The target was a DUF3168 domain-containing protein from Paracoccaceae.

Target sequence: MSGERKALRADLRAAIDGIKSLYGPLATAPVISAWAQSLDPKALPVIGVATPSEECSAATQDTTALDLTAVVVIKRVERTGDDGTALEDALDDDAEALIGPIEAAMQSARRDFELRSSAIDISGAGSPRVGTLTLTFAASDHRARTIP

Starting minibinder sequence: SPPFYLLVKLLRGRVKVKGISKADDLEDPVVRKALSVFIKFGKIFGASLDEIKEEARKILKKAGLEDEDIDEALQ

Co-folded model of the target and the binder:
């Protein structure tokens, strides 16, 4: 049904694969699904991608407008002896380094693509703790309608 | 091109953290990958090849490399 979200994910993964090579701290981090669960702390950091939602409306007689949500997560593990400060700072550095280039890469592909939110969560339980940066972007697309 | 200078900032940081200072450092696969991505995305962001190479040259010269070695690395 929705090939538009698959295409958006593919473009976003390609942009991130390129950009992370220039951004040293995440250059070797695998790009995986943002839905991935039960990650081994030793496998961190990772970058997750998902397109969890699509809102549809009539744009024209022949066209459906799509308001798509794209999510990029970055997960990092807390180092021994950190009180959460270095982990939070590292995730802030990731956001500062990556948001602009990601937006520019997606917009160069002629997509409407802009940040809606940037949030950090650090787990309150477990040892070691895991921090997650969640970047949420709005994207637009269109789908041909099957009935005039 | 304002989007291109986001890439310049990233490359500058990569060169600094990696500690690139001599011609042999340009043979490192990590460095070669970074330069290849810089050129590819620089074009995608609308910069000319001349502009891309000149910005990379500025960064690499500041790191201590000679023009001959830089030109070979950038073709």
């Amino acid at each position: 049904m929705s090939g538009e979200r698959k295409a958006l994910r593919a473009d976003l993964r390609a942009a991130i694969d390129g950009i992370k090579s220039l951004y040293g701290p995440l250059a070797t981090a695998p790009v995986i699904s943002a839905w991935a669960q039960s990650l081994d702390p030793k496998a961190l950091p990772v970058i997750g991608v998902a397109t969890p939602s699509e809102e549809c409306s009539a744009a024209t007689q022949d066209t459906t407008a799509l308001d798509l949500t794209a999510v990029v997560v970055i997960k990092r593990v807390e180092r021994t002896g950190d009180d959460g400060t270095a982990l939070e700072d590292a995730l802030d550095d990731d956001a500062e380094a990556l948001i602009g280039p990601i937006e520019a890469a997606m917009q160069s592909a002629r997509r409407d693509f802009e940040l809606r939110s940037s949030a950090i969560d650090i787990s309150g339980a477990g040892s070691p703790r895991v921090g997650t940066l969640t970047l949420t972007f709005a994207a637009s697309d269109h789908r041909a309608r099957t009935i005039p | 091109s304002p989007p291109f200078y986001l890439l310049v900032k990233l490359l500058r940081g990569r060169v600094k953290v990696k500690g690139i200072s001599k011609a042999d450092d340009l043979e490192d696969p990590v460095v070669r990958k970074a330069l290849s991505v810089f050129i590819k995305f620089g074009k995608i962001f609308g910069a000319s090849l001349d502009e891309i190479k000149e910005e990379a040259r500025k960064i690499l010269k500041k790191a201590g490399l000679e023009d001959e070695d830089i030109d070979e690395a950038l073709q």

All structures and effects described here were computed from predicted models of the binding interface, and none was measured.

The substitution L11F, in helix 1 of the binder, was predicted to impair binding. L11 had rested against target L22, and with phenylalanine there the complex could not be modelled reliably. The ring may have been a poor fit for a space that suited leucine, and the starting design remained the parent sequence.

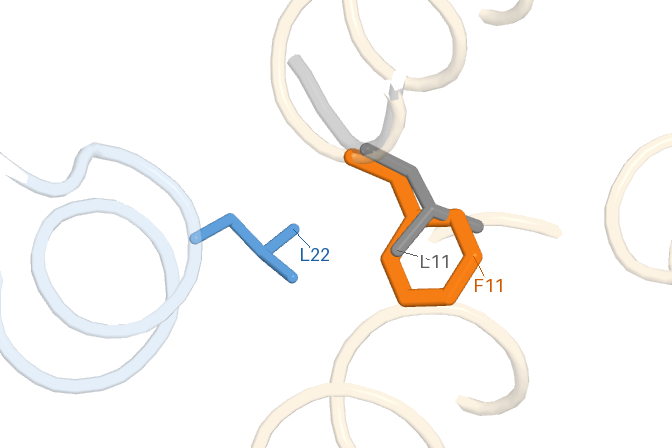
L11F beside target L22, with the old side chain in gray, the new one in orange and the target in blue. Throughout, dashed lines are the polar contacts of just the one model drawn; the discussion ignores those that don't recur across predictions.

V37N, in helix 3, was predicted to improve binding greatly. Valine had touched target G18 and L22, whereas asparagine kept the G18 contact and formed a hydrogen bond to target S21. Elsewhere, binder V30 reached target T28 and binder K33 formed a salt bridge with target D17, while binder L11 eased away from L22. A small polar group probably suited the neighbouring serine hydroxyl better than valine's methyl groups did. This variant became the parent sequence.

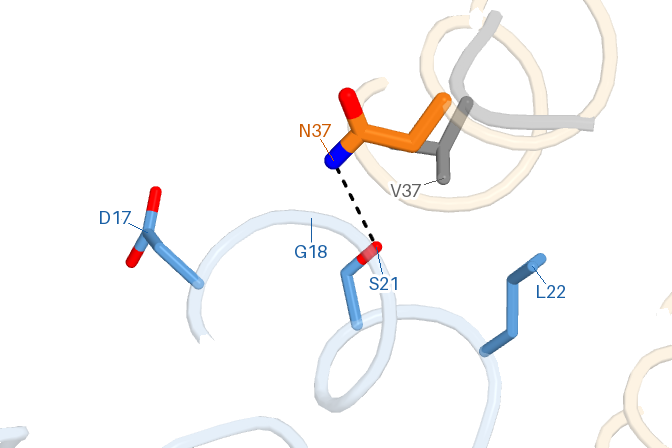
V37N with target D17, G18, S21 and L22.

With R14P in helix 1, predicted binding was severely impaired. Proline still touched target L22 and G24 but lost arginine's hydrogen bond to the backbone of target S21. Helix 3 also lost its contact with target T28, the D17 salt bridge and the packing of N37 against G18. Proline lacks a backbone NH, so it may have distorted helix 1 and shifted the whole binder.

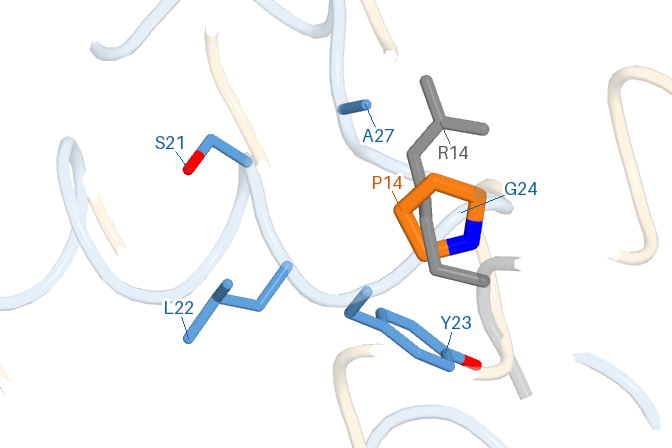
R14P near target S21, L22, Y23 and G24.

V17Y, also in helix 1, was predicted to improve binding. Valine had made no consistent contact with the target, while tyrosine reached the loop residues G24 and P25. Aromatic rings often sit well against proline and the exposed backbone of glycine, and this packing apparently outweighed the loss of the hydrogen bond from binder R14 to target S21. The substitution was carried forward alongside V37N.

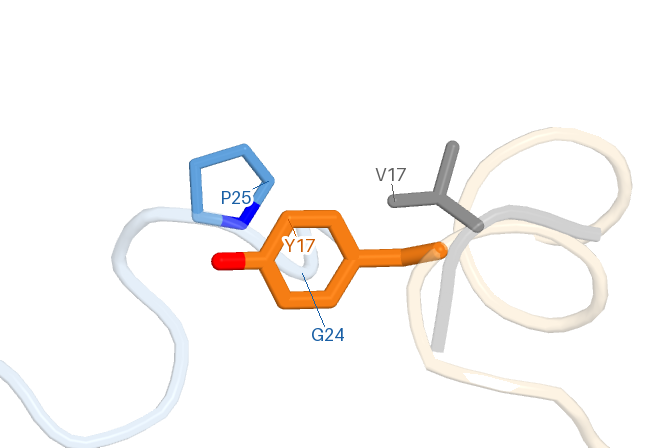
V17Y with target G24 and P25.

The helix 1 substitution L10W was predicted to impair binding badly. Leucine had sat among target L22, Y23, A97 and P101, bridging two segments of the target chain. The tryptophan variant had no dependable bound arrangement, which suggested that this space could not take an indole ring.

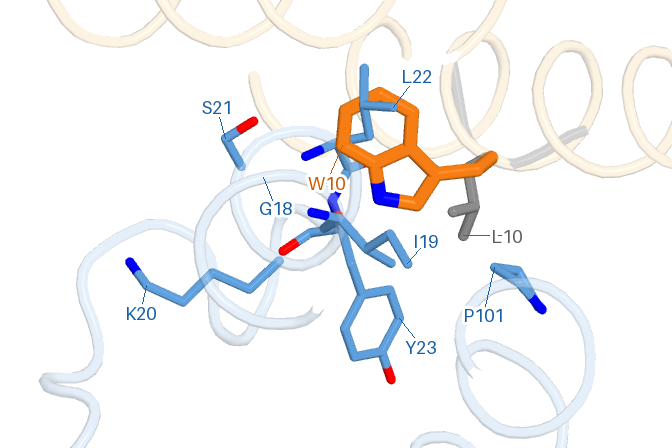
L10W, overlaid on the parent's pose, with target I19, L22, Y23 and P101.

F41I, in helix 3, left predicted binding about the same. Phenylalanine had covered target A15, G18, I19 and A105, and isoleucine kept only G18 and I19. Binder K33 and N37 lost some packing too, but K33 also moved away from the like-charged target K20. These changes may have offset each other, and the parent sequence kept F41.

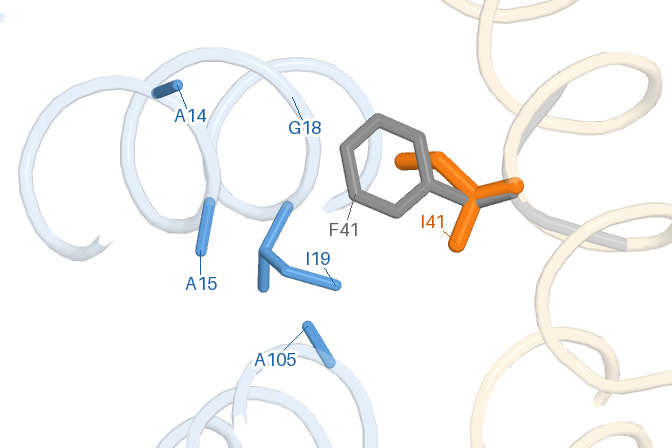
F41I among target A15, G18, I19 and A105.

Y17K was predicted to impair binding sharply. Lysine did not hold on to target G24 and P25 as the tyrosine had, and binder V30 and K33 lost touch with target T28 and S21. Binder R14 regained its hydrogen bond to S21 and its contact with G24, without making up the difference. As with valine, the likely shortcoming was the lack of a broad ring to lay on the loop.

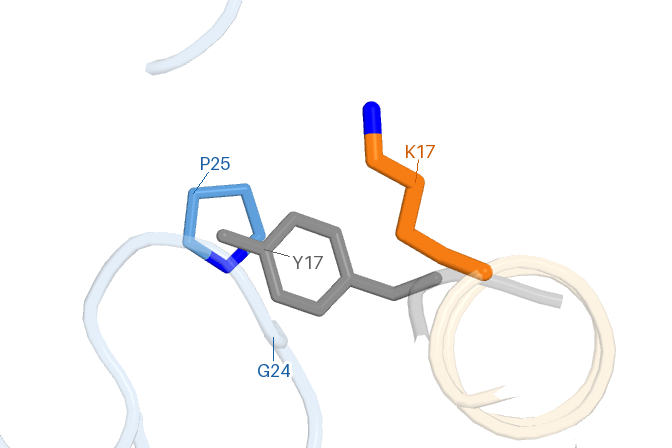
Y17K next to target G24 and P25.

For L10F, the prediction was a large impairment of binding. Leucine's contacts with target L22, Y23, A97 and P101 gave way to a complex that could not be placed with confidence. Since phenylalanine fared poorly just as tryptophan had, the site seemed to need a smaller, aliphatic shape.

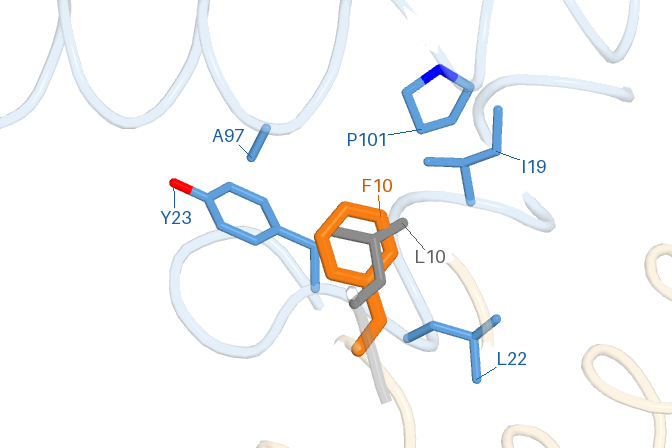
L10F with target I19, L22, Y23, A97 and P101.

V30K, in helix 3, made little difference to predicted binding. Lysine touched target T28 as valine had, so the position seemed tolerant. Binder K9 gained a salt bridge with target E96, binder L11 met target L22 again, and binder R14 recovered its hydrogen bond to target S21. The contacts did not explain why these additions brought no benefit, and V30 stayed.

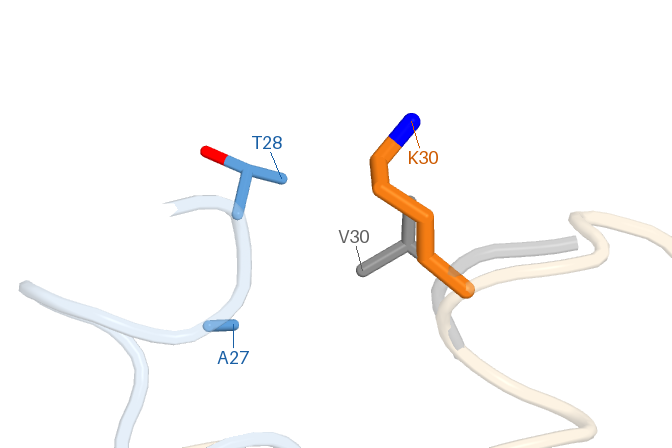
V30K beside target A27 and T28.

Predicted binding was essentially unchanged by F41Y. Tyrosine retained the contacts with target G18, I19 and A105, lost the one with A15, and made no hydrogen bond to the target. The added hydroxyl appeared to be tolerated without contributing, and it was not adopted.

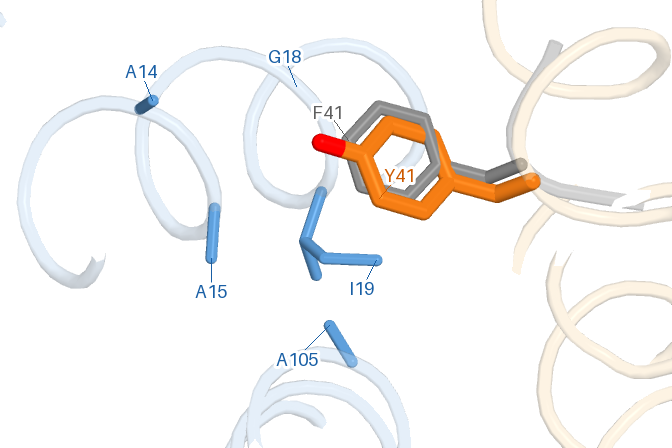
F41Y with target A15, G18, I19 and A105.

L6F, in helix 1, was predicted to have little effect on binding. Leucine had lain against target G100 and P101, and the ring extended that contact to A104. There was apparently room for an aromatic group on this stretch of the target helix, but the extra reach gave no clear advantage, so the parent sequence kept L6.

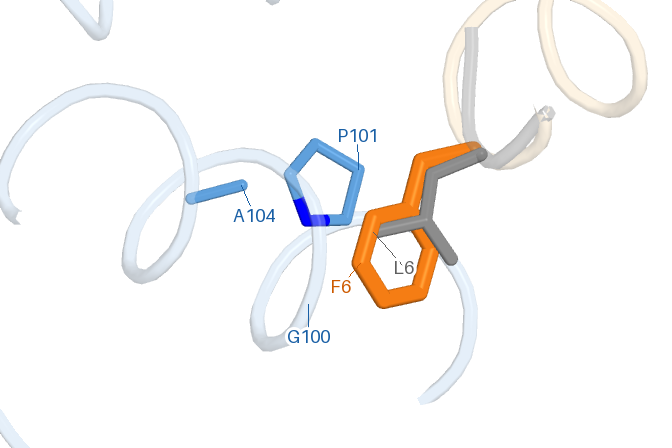
L6F near target G100, P101 and A104.

The N37S variant was predicted to bind about as well as the parent sequence. Serine preserved the hydrogen bond to target S21 and the contact with G18, and added a hydrogen bond to the G18 backbone. Binder L11 regained target L22, while binder F41 lost target I19. N37 was retained, but the tie supported the idea that a small hydrogen-bonding partner for S21 was what mattered here.

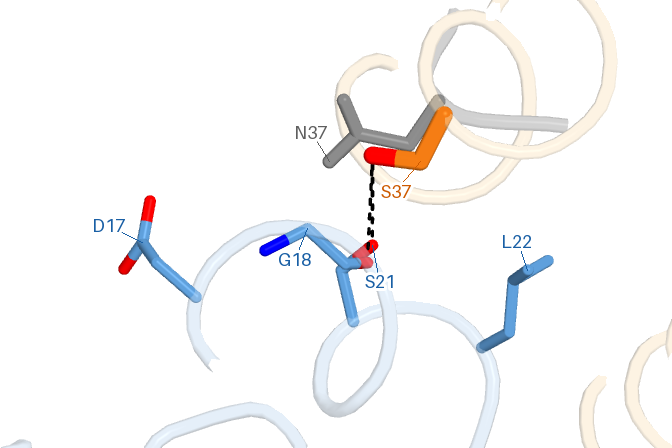
N37S with target D17, G18, S21 and L22.

A34R, in helix 3, was predicted to impair binding severely. Alanine had only grazed target S21 and L22, and the arginine variant yielded no trustworthy complex. A residue can make little contact simply because it is small, and this one probably faced the target too closely to be replaced by a long, charged side chain.

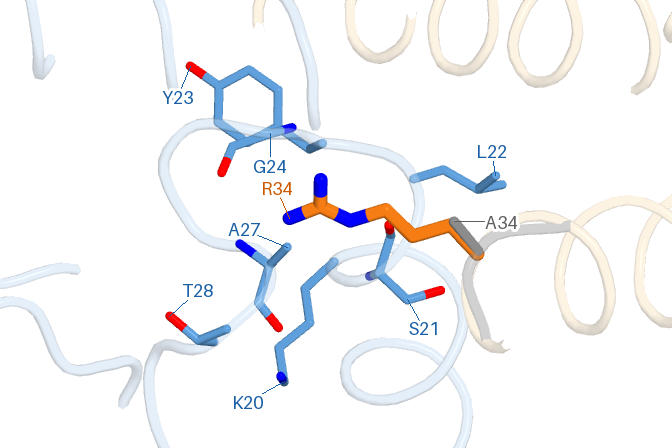
A34R, overlaid on the parent's pose, with target K20, S21, L22, A27 and T28.

Also in helix 3, F38M strongly impaired predicted binding. Phenylalanine had leaned on target L22, and with methionine the binder's placement became uncertain. That contact alone hardly explained so large an effect, though the rigid ring may also have braced the binder's own helices.

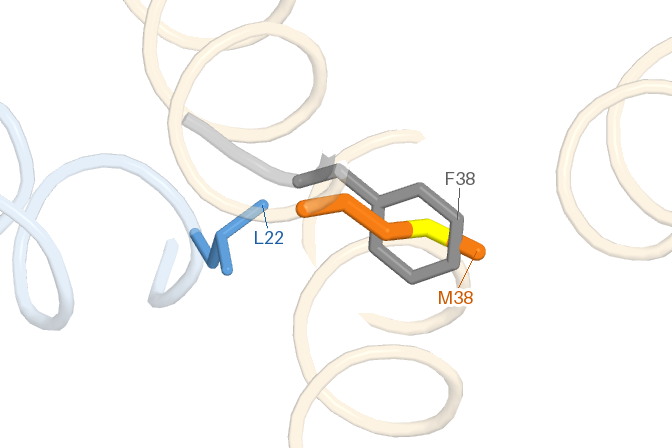
F38M, overlaid on the parent's pose, beside target L22.

L11R was predicted to impair binding heavily. In the parent sequence L11 only brushed target L22, yet no reliable bound model emerged with arginine. A charge may have been costly beside this hydrophobic patch, or the leucine may have supported the binder's fold.

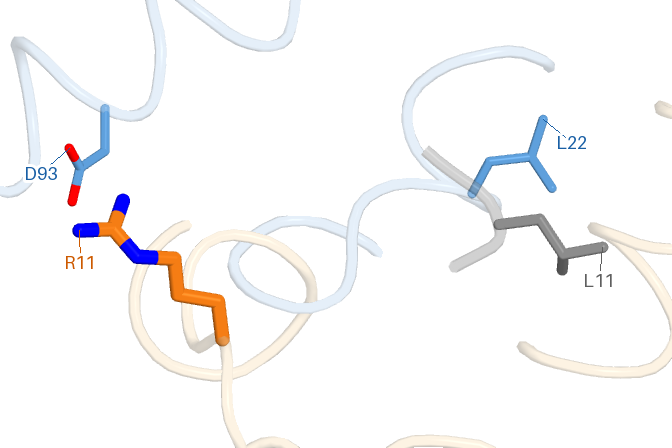
L11R, overlaid on the parent's pose, with target L22 and D93.

With L11K, binding was predicted to be greatly impaired. The light contact with target L22 again gave way to an ill-defined complex. Taken together, phenylalanine, arginine and lysine suggested that position 11 depended on both the shape and the nonpolar character of leucine.

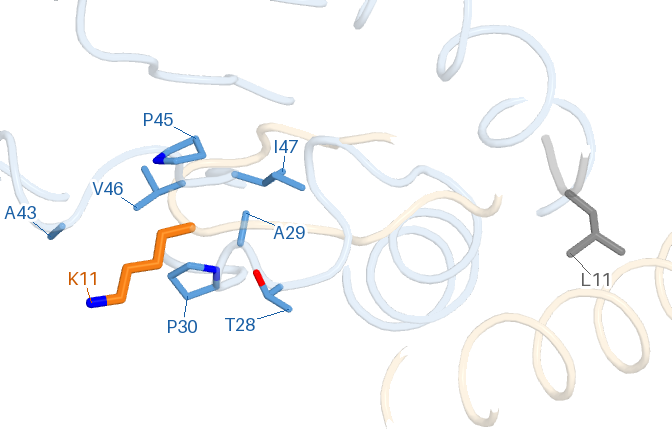
L11K, overlaid on the parent's pose, with target T28, P30, P45 and I47 among the residues drawn.

F38L was predicted to impair binding by a wide margin. With leucine replacing the ring that had met target L22, the binder found no well-defined position on the target. Methionine and leucine are both hydrophobic, so the size or flatness of phenylalanine was probably the missing feature.

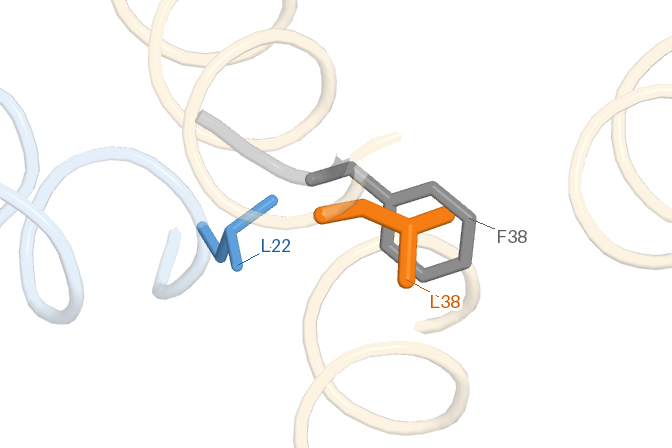
F38L, overlaid on the parent's pose, beside target L22.

R14F was predicted to improve binding. In the parent sequence, arginine touched only target L22 and no longer hydrogen-bonded to S21, whereas phenylalanine covered both L22 and G24. The ring probably offered this patch a better nonpolar surface. Proline had touched the same residues, but phenylalanine could presumably do so without straining the helix. This substitution was kept.

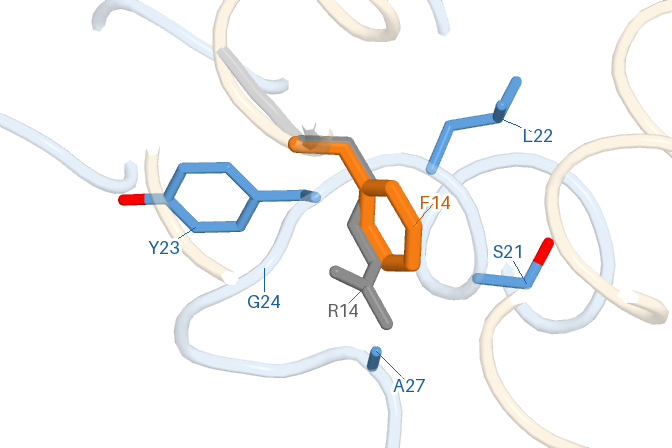
R14F near target S21, L22, Y23 and G24.

The best design overall combined R14F, V17Y and V37N, and it was predicted to bind far better than the starting design.

Final sequence: SPPFYLLVKLLRGFVKYKGISKADDLEDPVVRKALSNFIKFGKIFGASLDEIKEEARKILKKAGLEDEDIDEALQ

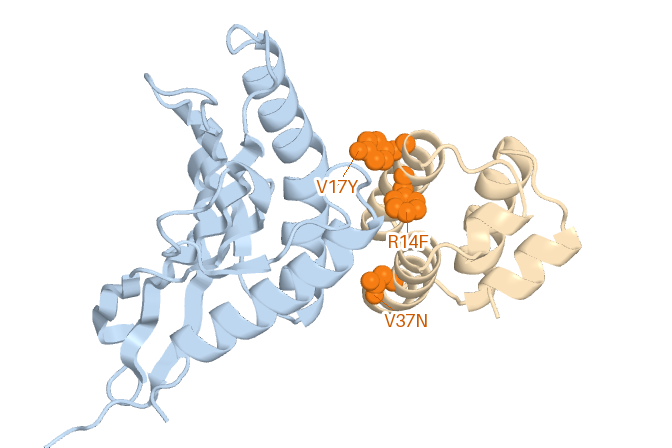
The whole final complex, with the target in pale blue, the binder in pale orange and the side chains from R14F, V17Y and V37N as orange spheres.

The predictions favored a binder that surrounded target L22 with well-fitted nonpolar side chains: leucine at binder positions 10 and 11, and phenylalanine at 14 and 38. They also favored an aromatic ring at position 17, lying on target G24 and P25, and a small polar residue at 37, either asparagine or serine, to hydrogen-bond with target S21.

Binder L6, F41 and F45 extended the hydrophobic surface over the target helices, and V30 touched target T28. There was more latitude in this group, since position 6 accepted phenylalanine, 41 accepted isoleucine or tyrosine, and 30 accepted lysine, all without clear gain. F45, which lay against target A104 and A105, was never varied.

The changes to avoid, according to the predictions, were aromatic rings at binder positions 10 and 11, long positive side chains at 11, 17 and 34, proline at 14, and loss of the ring at 38. Even light contacts such as those of L11 and A34 did not mark a position as free to change.